Engineer: The target is the sulfur carrier protein ThiS from Parashewanella: MIQINYNGDQISIDKNSTILSAIEQAILLRDESISLKGIAVVYNNKVLPRRLWTETVCQQSDELQVFQAVAGG

The starting binder is an antibody Fv, numbered sequentially along each chain: VH: EVQLQESGPSLVKPSQTLSLTCSVTGDSVTSARWNWIRKFPGNKLEYMGYILGKGQKHYNPSLESRISITRDTSKNQYYLQLNSVTTEDTATYFCARGRPNLGFDYWGQGTTLTVSS VL: QAVVTQESALTTSPGETVTLTCRSSTGVSIGEFTANWVQEKPDHLFTGLIGGTSNRIPGVPARFSGSLIGDKAALTITGAQTEDEAIYFCALQSVDYIVFGGGTKLTVL

In silico complex, binder last:
């Protein structure tokens, strides 16, 4: 288990979790209703494009911000 | 111990709606990603979709116009609906639990559904 | 969606190390997927083996391991046993979809 900051809250996730896995763990732990289709991710103060969510592994004390991206149309 | 059991009809006519139930014991249907997967004659698997946590859903794009996955937390069950079936939907249908980093860890025994007139 | 390709069949012997592979069809790096491995034995008995490319599911024998090798996901069985004779499927998961491969029939003689 490692500790990360998810949307301002410290949560425990499995060691060696990708960003996608970390988000899914956070959704389940926090009983959230957000959908993966409409979200944007900021990882350690940088926007992380979707193709990197499965390649980037979370580290201890990482900061992850996940929010619903509002479409322009 | 987590167990999954598929149930539903074994025969459906073309153009009708296929409806299946997965009954879950040993875990809550809100605690994981709950999947539907089917196996065609000829040993090909198709991932159909999931329901996650509080009801977030994801569908295989090829099925998105016909598929619905829902759940009933009071019965600890989740469901598959597939509209407008054809003979190409004949398959063995499986429910499976997914957890982050653990892939598809528990599977039901499968239920075979034939689409025939 | 990607087409996921596996060897159709492999033969090994008890005690041997065998590696099954899984690749995406076009243009997309294998690193953009996580790989999941499942085993099918007769009468539709599916058992999960590996999730998240390299995480062995609790209760799965230690002889099974997952990795990335070059442009492929790999399932390695170190010291194959006769009960490992089965069909092995990989599923490649991106953010947007999950696709199963065609399965590899492993024969242990």
């Amino acid at each position: 288990m490692i500790q990360i900051n998810y949307n301002g809250d410290q949560i425990s996730i499995d060691k060696n979790s990708t960003i996608l896995s970390a988000i899914e763990q956070a959704i389940l732990l926090r009983d959230e209703s957000i959908s993966l289709k409409g979200i944007a991710v900021v990882y350690n103060n940088k926007v992380l494009p979707r193709r990197l969510w499965t390649e980037t592994v979370c580290q201890q004390s990482d900061e992850l911000q996940v929010f619903q991206a509002v479409a322009g149309g | 111990e987590v167990q999954l059991q598929e149930s539903g009809p074994s025969l459906v006519k073309p153009s009708q709606t296929l409806s299946l139930t997965c009954s879950v014991t040993g875990d809550s249907v809100t605690s994981a990603r709950w999947n539907w997967i089917r196996k065609f004659p000829g040993n090909k698997l198709e991932y159909m979709g999931y329901i996650l946590g509080k009801g977030q859903k994801h569908y295989n794009p090829s099925l998105e116009s016909r598929i619905s996955i829902t759940r009933d937390t009071s019965k600890n069950q989740y469901y598959l609906q597939l509209n407008s079936v054809t003979t190409e939907d004949t398959a063995t249908y499986f429910c499976a639990r997914g957890r982050p980093n653990l892939g598809f860890d528990y599977w039901g025994q499968g239920t075979t559904l034939t689409v025939s007139s | 969606q990607a087409v996921v390709t596996q060897e159709s069949a492999l033969t090994t012997s008890p005690g041997e190390t065998v590696t099954l592979t899984c690749r995406s069809s076009t243009g997309v790096s294998i690193g953009e997927f996580t790989a999941n491995w499942v085993q099918e034995k007769p009468d539709h008995l599916f058992t999960g083996l590996i999730g998240g490319t390299s995480n062995r599911i609790p209760g799965v024998p230690a002889r099974f391991s997952g990795s990335l090798i070059g442009d492929k996901a790999a399932l390695t069985i170190t010291g194959a046993q006769t009960e490992d004779e089965a069909i092995y499927f990989c599923a490649l998961q991106s953010v947007d979809y999950i696709v199963f491969g065609g399965g590899t029939k492993l024969t242990v003689l």

How does it sit?

Analyst: All structures and outcomes here are computed, with effects judged at the modelled interface, and nothing is measured. The heavy chain covers the target helix bearing S21, E24 and L28, and the loop from D31 to I34. The light chain meets another helix at target R50, W53 and T54.

Engineer: What happens with light-chain D96A? That CDR-L3 aspartate forms a salt bridge with target R50.

Analyst: It is predicted to weaken binding sharply, and the mutant has no reliable placement on the target. Alanine cannot pair with arginine, so the salt bridge may be an anchor.

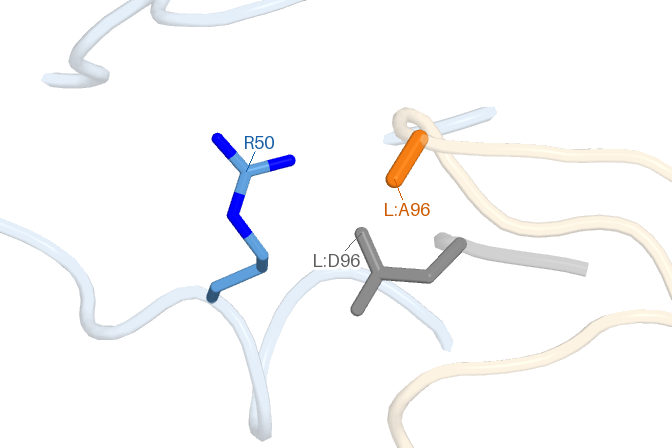
Light-chain D96A near target R50, with the old side chain gray, the new one orange and target residues blue, as in all close-ups. Only one of the repeated predictions is pictured each time, with dashes for its possible hydrogen bonds; only those that persist from model to model count as bonds in the text.

Engineer: And heavy-chain R33H with light-chain F33L? The CDR-H1 arginine pairs with target E24, and the CDR-L1 phenylalanine grazes T54.

Analyst: Predicted binding is much weaker, with the docking uncertain. Shorter, mostly neutral histidine may leave E24 without a partner, but the replacements cannot be judged separately.

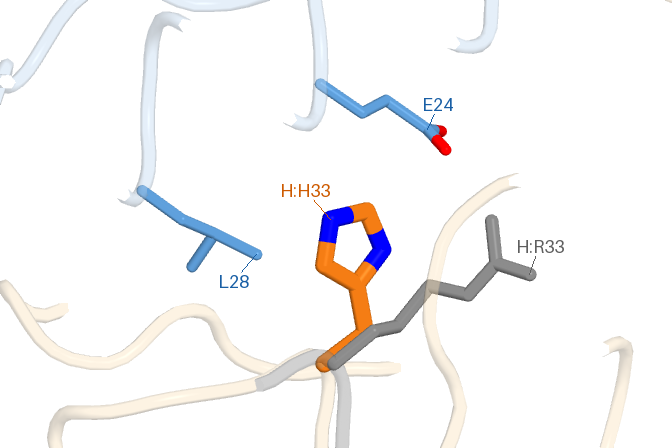
Heavy-chain R33H overlaid on the parent pose, with target E24 and L28.

Engineer: Light-chain V95, in CDR-L3, rests against target R50 and W53. What about V95Y?

Analyst: Tyrosine is predicted to weaken binding greatly. No dependable pose emerges, perhaps because the ring is too large for that space.

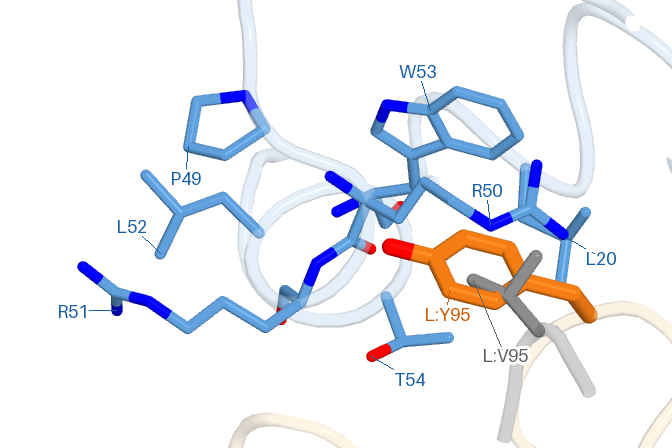
Light-chain V95Y overlaid on the parent pose, near target R50, W53 and T54.

Engineer: Heavy-chain N101, in CDR-H3, hydrogen-bonds to target S17 and S21. How does N101Q fare?

Analyst: Binding is expected to weaken severely, and the mutant's position is unresolved. Glutamine keeps the amide but adds a carbon, so these bonds probably depend on exact reach.

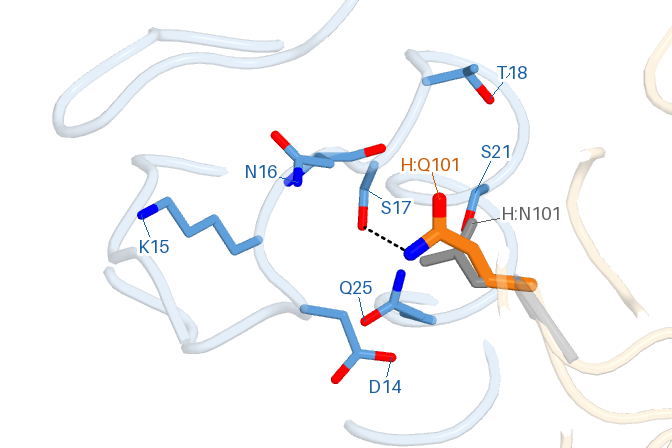
Heavy-chain N101Q near target S17, T18 and S21.

Engineer: What if light-chain D96, the partner of target R50, takes the replacement D96Y?

Analyst: That is predicted to weaken binding heavily, leaving no trustworthy pose. Small and large neutral residues both fare poorly, which points to the missing charge.

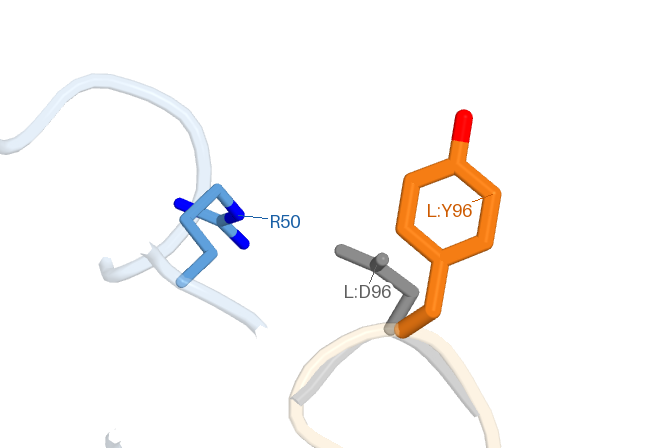
Light-chain D96Y overlaid on the parent pose, with target R50.

Engineer: How about light-chain V95F, at the contact with target R50 and W53?

Analyst: Predicted binding weakens steeply, and the complex is poorly defined. Tyrosine's hydroxyl is absent here, so ring bulk is the likelier problem.

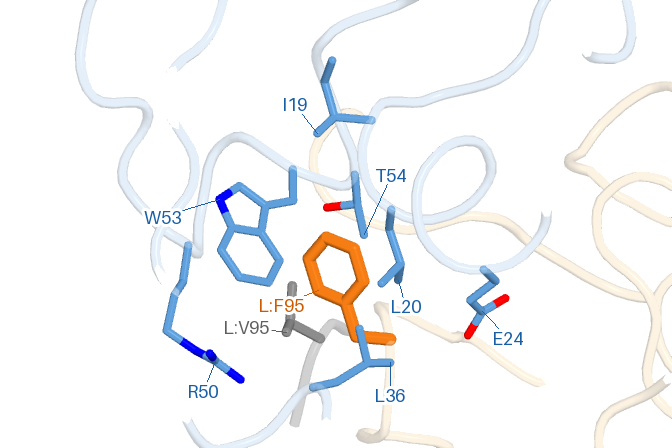
Light-chain V95F overlaid on the parent pose, near target L20, R50 and W53.

Engineer: Neighbouring light-chain S94 only brushes target L20 and T54. What does S94V do?

Analyst: It is predicted to weaken binding markedly, with no convincing pose. Such faint contacts don't explain that; a branched side chain might disturb the loop.

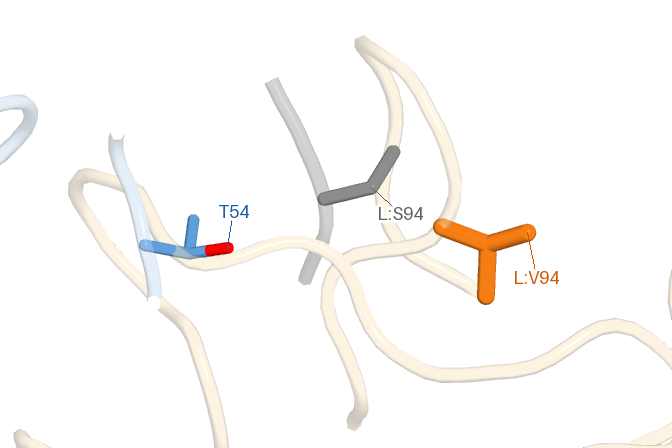
Light-chain S94V overlaid on the parent pose, with target T54.

Engineer: And light-chain V95G, removing the side chain that meets target R50 and W53?

Analyst: Again, much weaker binding is predicted, and placement is uncertain. Glycine offers no packing and may loosen the loop. Alongside the aromatic mutants, this suggests a snug fit for valine.

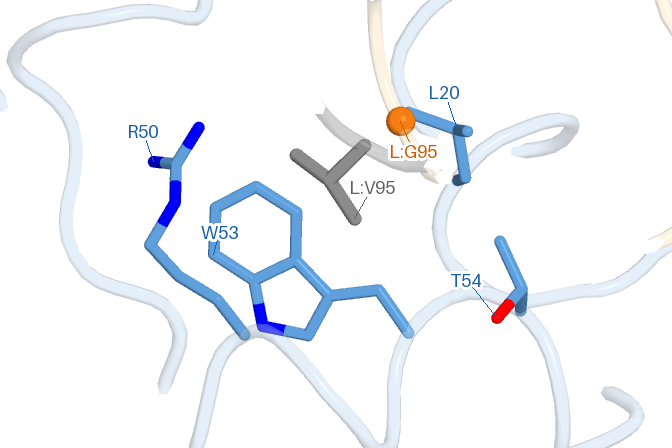
Light-chain V95G overlaid on the parent pose, near target R50 and W53.

Engineer: Light-chain Q93, also in CDR-L3, lightly contacts target L20, E24 and T54. What comes of Q93R?

Analyst: It is predicted to strengthen binding, and this mutant becomes the parent sequence. Arginine lies against L20 and forms a salt bridge with E24. Its long stem and charged tip plausibly suit a hydrophobic residue beside an acid.

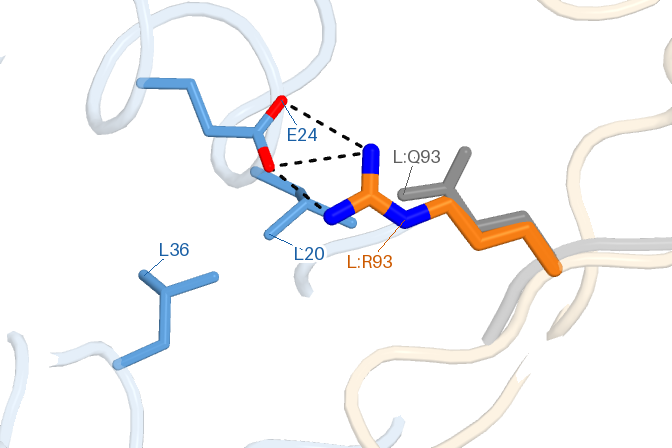
Light-chain Q93R with target L20, E24 and L36.

Engineer: Heavy-chain L52, in CDR-H2, sits against target I27 and L28. What about L52M?

Analyst: Methionine is predicted to strengthen binding greatly and joins light-chain R93 in the parent sequence. It packs only against L28, so the contacts don't explain the gain. A flexible, unbranched side chain may settle more easily against the helix.

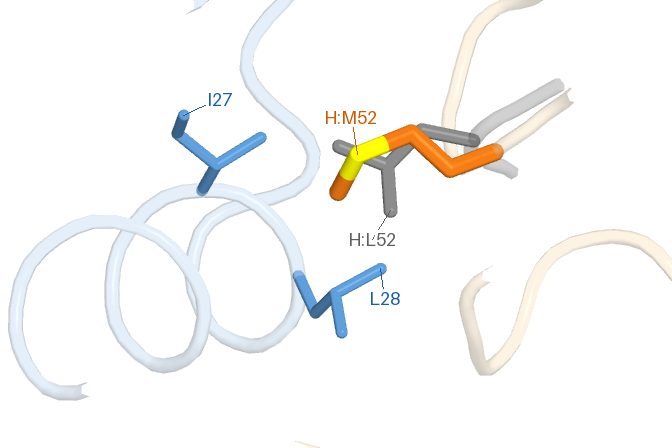
Heavy-chain L52M with target I27 and L28.

Engineer: Take heavy-chain P100W with light-chain V95P. The CDR-H3 proline lies against target E24, Q25 and L28, the valine against R50 and W53.

Analyst: The pair is predicted to weaken binding substantially. Both new residues keep those partners, and heavy-chain M52 gains E24, but heavy-chain Q56 loses its packing with target S33 and I34. The fit may have shifted, through either replacement.

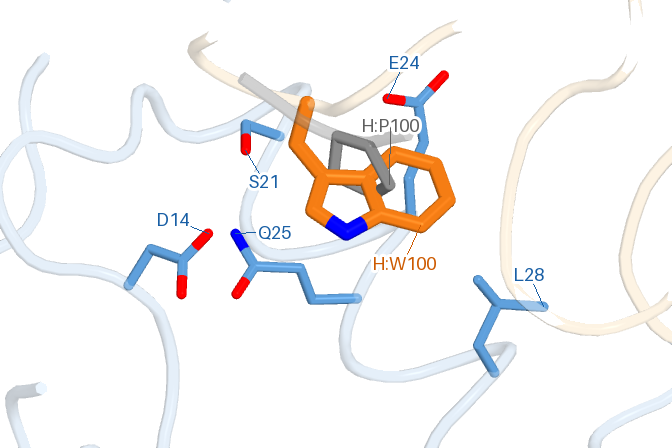
Heavy-chain P100W near target E24, Q25 and L28.

Engineer: What of heavy-chain N101F with light-chain T34V? The asparagine bonds to target S17 and S21, and the CDR-L1 threonine contacts T54.

Analyst: Far weaker binding is predicted, without a credible pose. Phenylalanine cannot make those hydrogen bonds, which fits the N101Q result, though T34V may contribute.

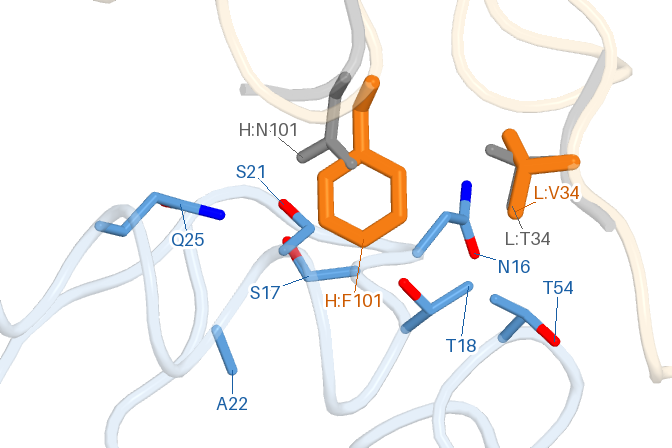
Heavy-chain N101F and light-chain T34V overlaid on the parent pose, near target S17, S21 and T54.

Engineer: And heavy-chain P100R alone, where proline meets target E24, Q25 and L28?

Analyst: It is predicted to weaken binding considerably. Arginine keeps Q25 and forms a salt bridge with target D14, while heavy-chain M52 regains I27. However, packing with E24 and L28 goes, as does the bond from heavy-chain N101 to S21. The new charge pair apparently cannot replace proline's close fit.

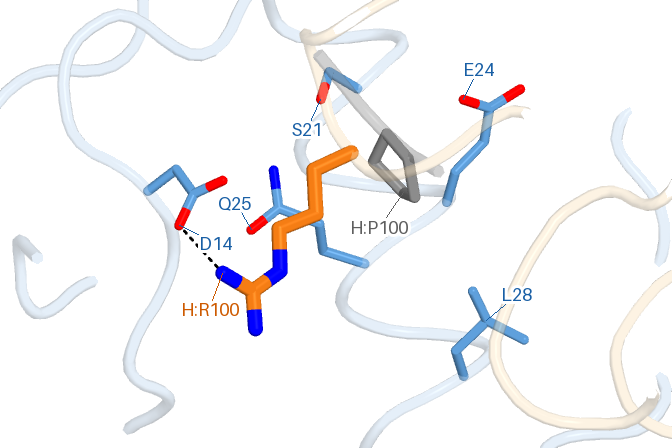
Heavy-chain P100R near target D14, Q25 and L28.

Engineer: Heavy-chain G53, in CDR-H2, just skims target L28. How does G53S do?

Analyst: Serine is predicted to weaken binding, though less drastically. It grazes target I27, L28, D31 and E32, and heavy-chain M52 picks up I27. The contacts don't explain the loss; the loop may need glycine's backbone freedom.

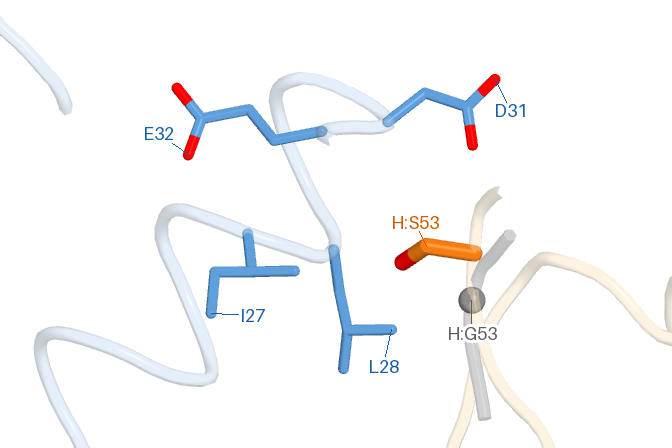
Heavy-chain G53S with target I27, L28, D31 and E32.

Engineer: Suppose heavy-chain G53K, beside target L28, comes with light-chain R93P, where arginine holds L20 and E24?

Analyst: Together they are predicted to weaken binding sharply, and the docking is unreliable. Proline cannot keep the salt bridge and lysine may crowd the loop, so either could be responsible.

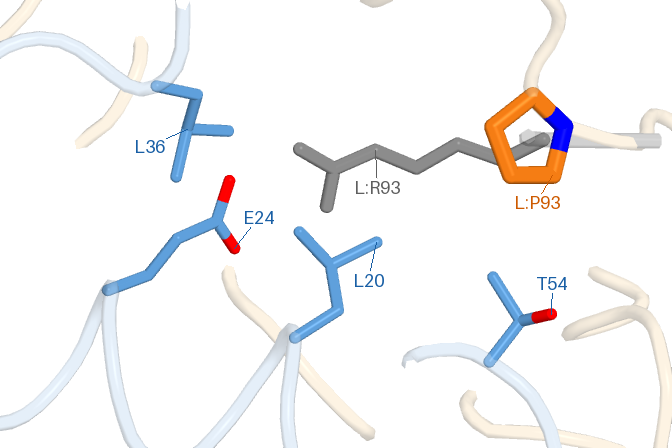
Light-chain R93P overlaid on the parent pose, near target L20 and E24.

Engineer: What about heavy-chain Q56I/P100G? Q56, in CDR-H2, hydrogen-bonds to the backbone of target E32 and I34 and contacts S33 through S35. P100 meets E24, Q25 and L28.

Analyst: Predicted binding weakens greatly. Isoleucine retains only S33, and glycine merely brushes D14, S21 and Q25. Heavy-chain N101 gains contacts with target N16 and S17, but light-chain G31 loses its backbone bond to T54. Lost hydrogen bonds and lost packing probably both matter, in unknown shares.

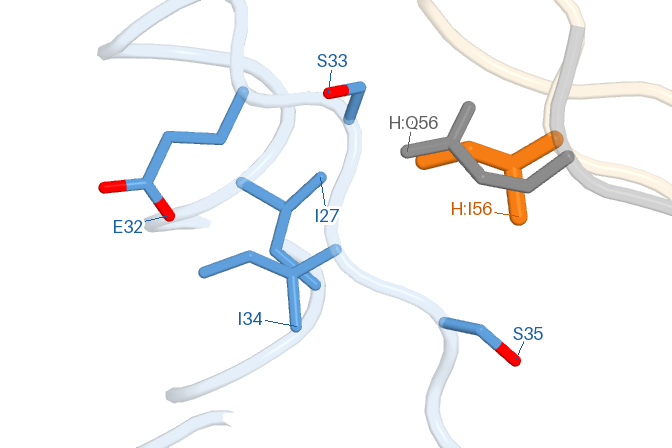
Heavy-chain Q56I near target E32, S33 and I34.

Engineer: And heavy-chain R33L with light-chain E32R? R33 lies against target E24 in a salt bridge. The CDR-L1 glutamate contacts target R51 and bonds to T54 through its backbone.

Analyst: This combination is predicted to strengthen binding and becomes the parent sequence. Leucine only skims E24 and L28, and the new arginine has no stable target contact. Heavy-chain M52 regains I27, while heavy-chain Q56 loses S33 and light-chain G31 its bond to T54. These contacts don't explain the gain. Light-chain R93, absent from the R33H mutant, may make a second arginine at E24 unnecessary. Removing the glutamate might also ease the repulsion from target E55 seen in the starting design. Neither replacement is isolated.

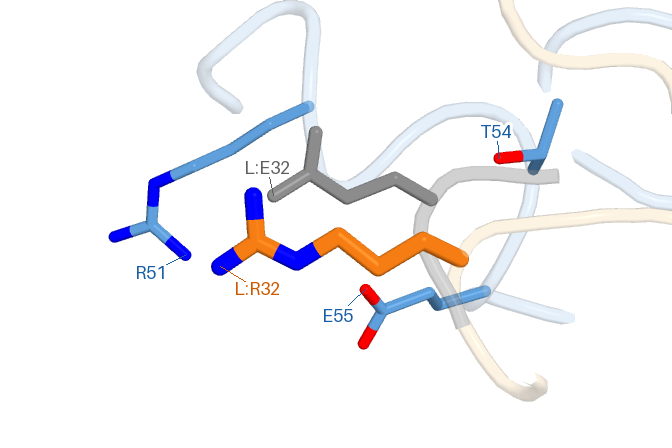
Light-chain E32R with target R51, T54 and E55.

Engineer: Which design is best overall?

Analyst: The one with heavy-chain R33L/L52M and light-chain E32R/Q93R, predicted to bind much more strongly than the start, with a confidently modelled interface: VH: EVQLQESGPSLVKPSQTLSLTCSVTGDSVTSALWNWIRKFPGNKLEYMGYIMGKGQKHYNPSLESRISITRDTSKNQYYLQLNSVTTEDTATYFCARGRPNLGFDYWGQGTTLTVSS VL: QAVVTQESALTTSPGETVTLTCRSSTGVSIGRFTANWVQEKPDHLFTGLIGGTSNRIPGVPARFSGSLIGDKAALTITGAQTEDEAIYFCALRSVDYIVFGGGTKLTVL

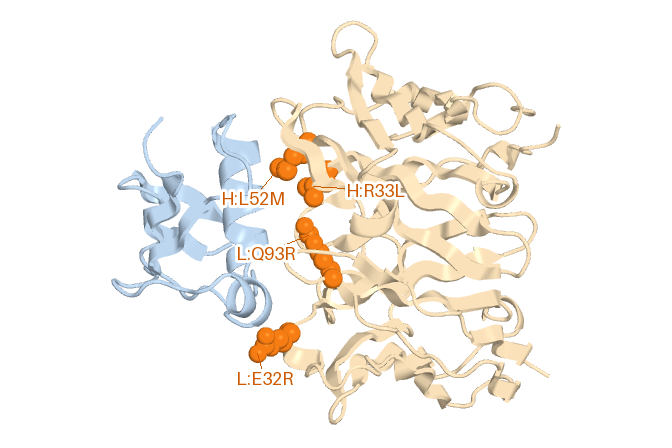
The final complex, with the target pale blue, the binder pale orange and side chains that differ from the start as orange spheres.

Engineer: So what does this target want?

Analyst: On the light chain, the predictions favor arginine at 93 for target L20 and E24, compact valine at 95 for R50 and W53, and aspartate at 96 for R50. On the heavy chain, they favor methionine at 52 against I27 and L28, proline at 100 against the helix, and a short amide at 101 for S17 and S21. Heavy-chain K54 pairing with target D31 and Q56 bonding to the loop backbone complete the interface, though neither is varied alone. Heavy-chain L33 and light-chain R32 are supported only as a pair.

The predictions argue against aromatics or glycine at light-chain 95, neutral residues at 96, and lengthening heavy-chain N101. They also favor leaving light-chain S94 and heavy-chain G53 small, and not trading close packing against the target helix for a new salt bridge.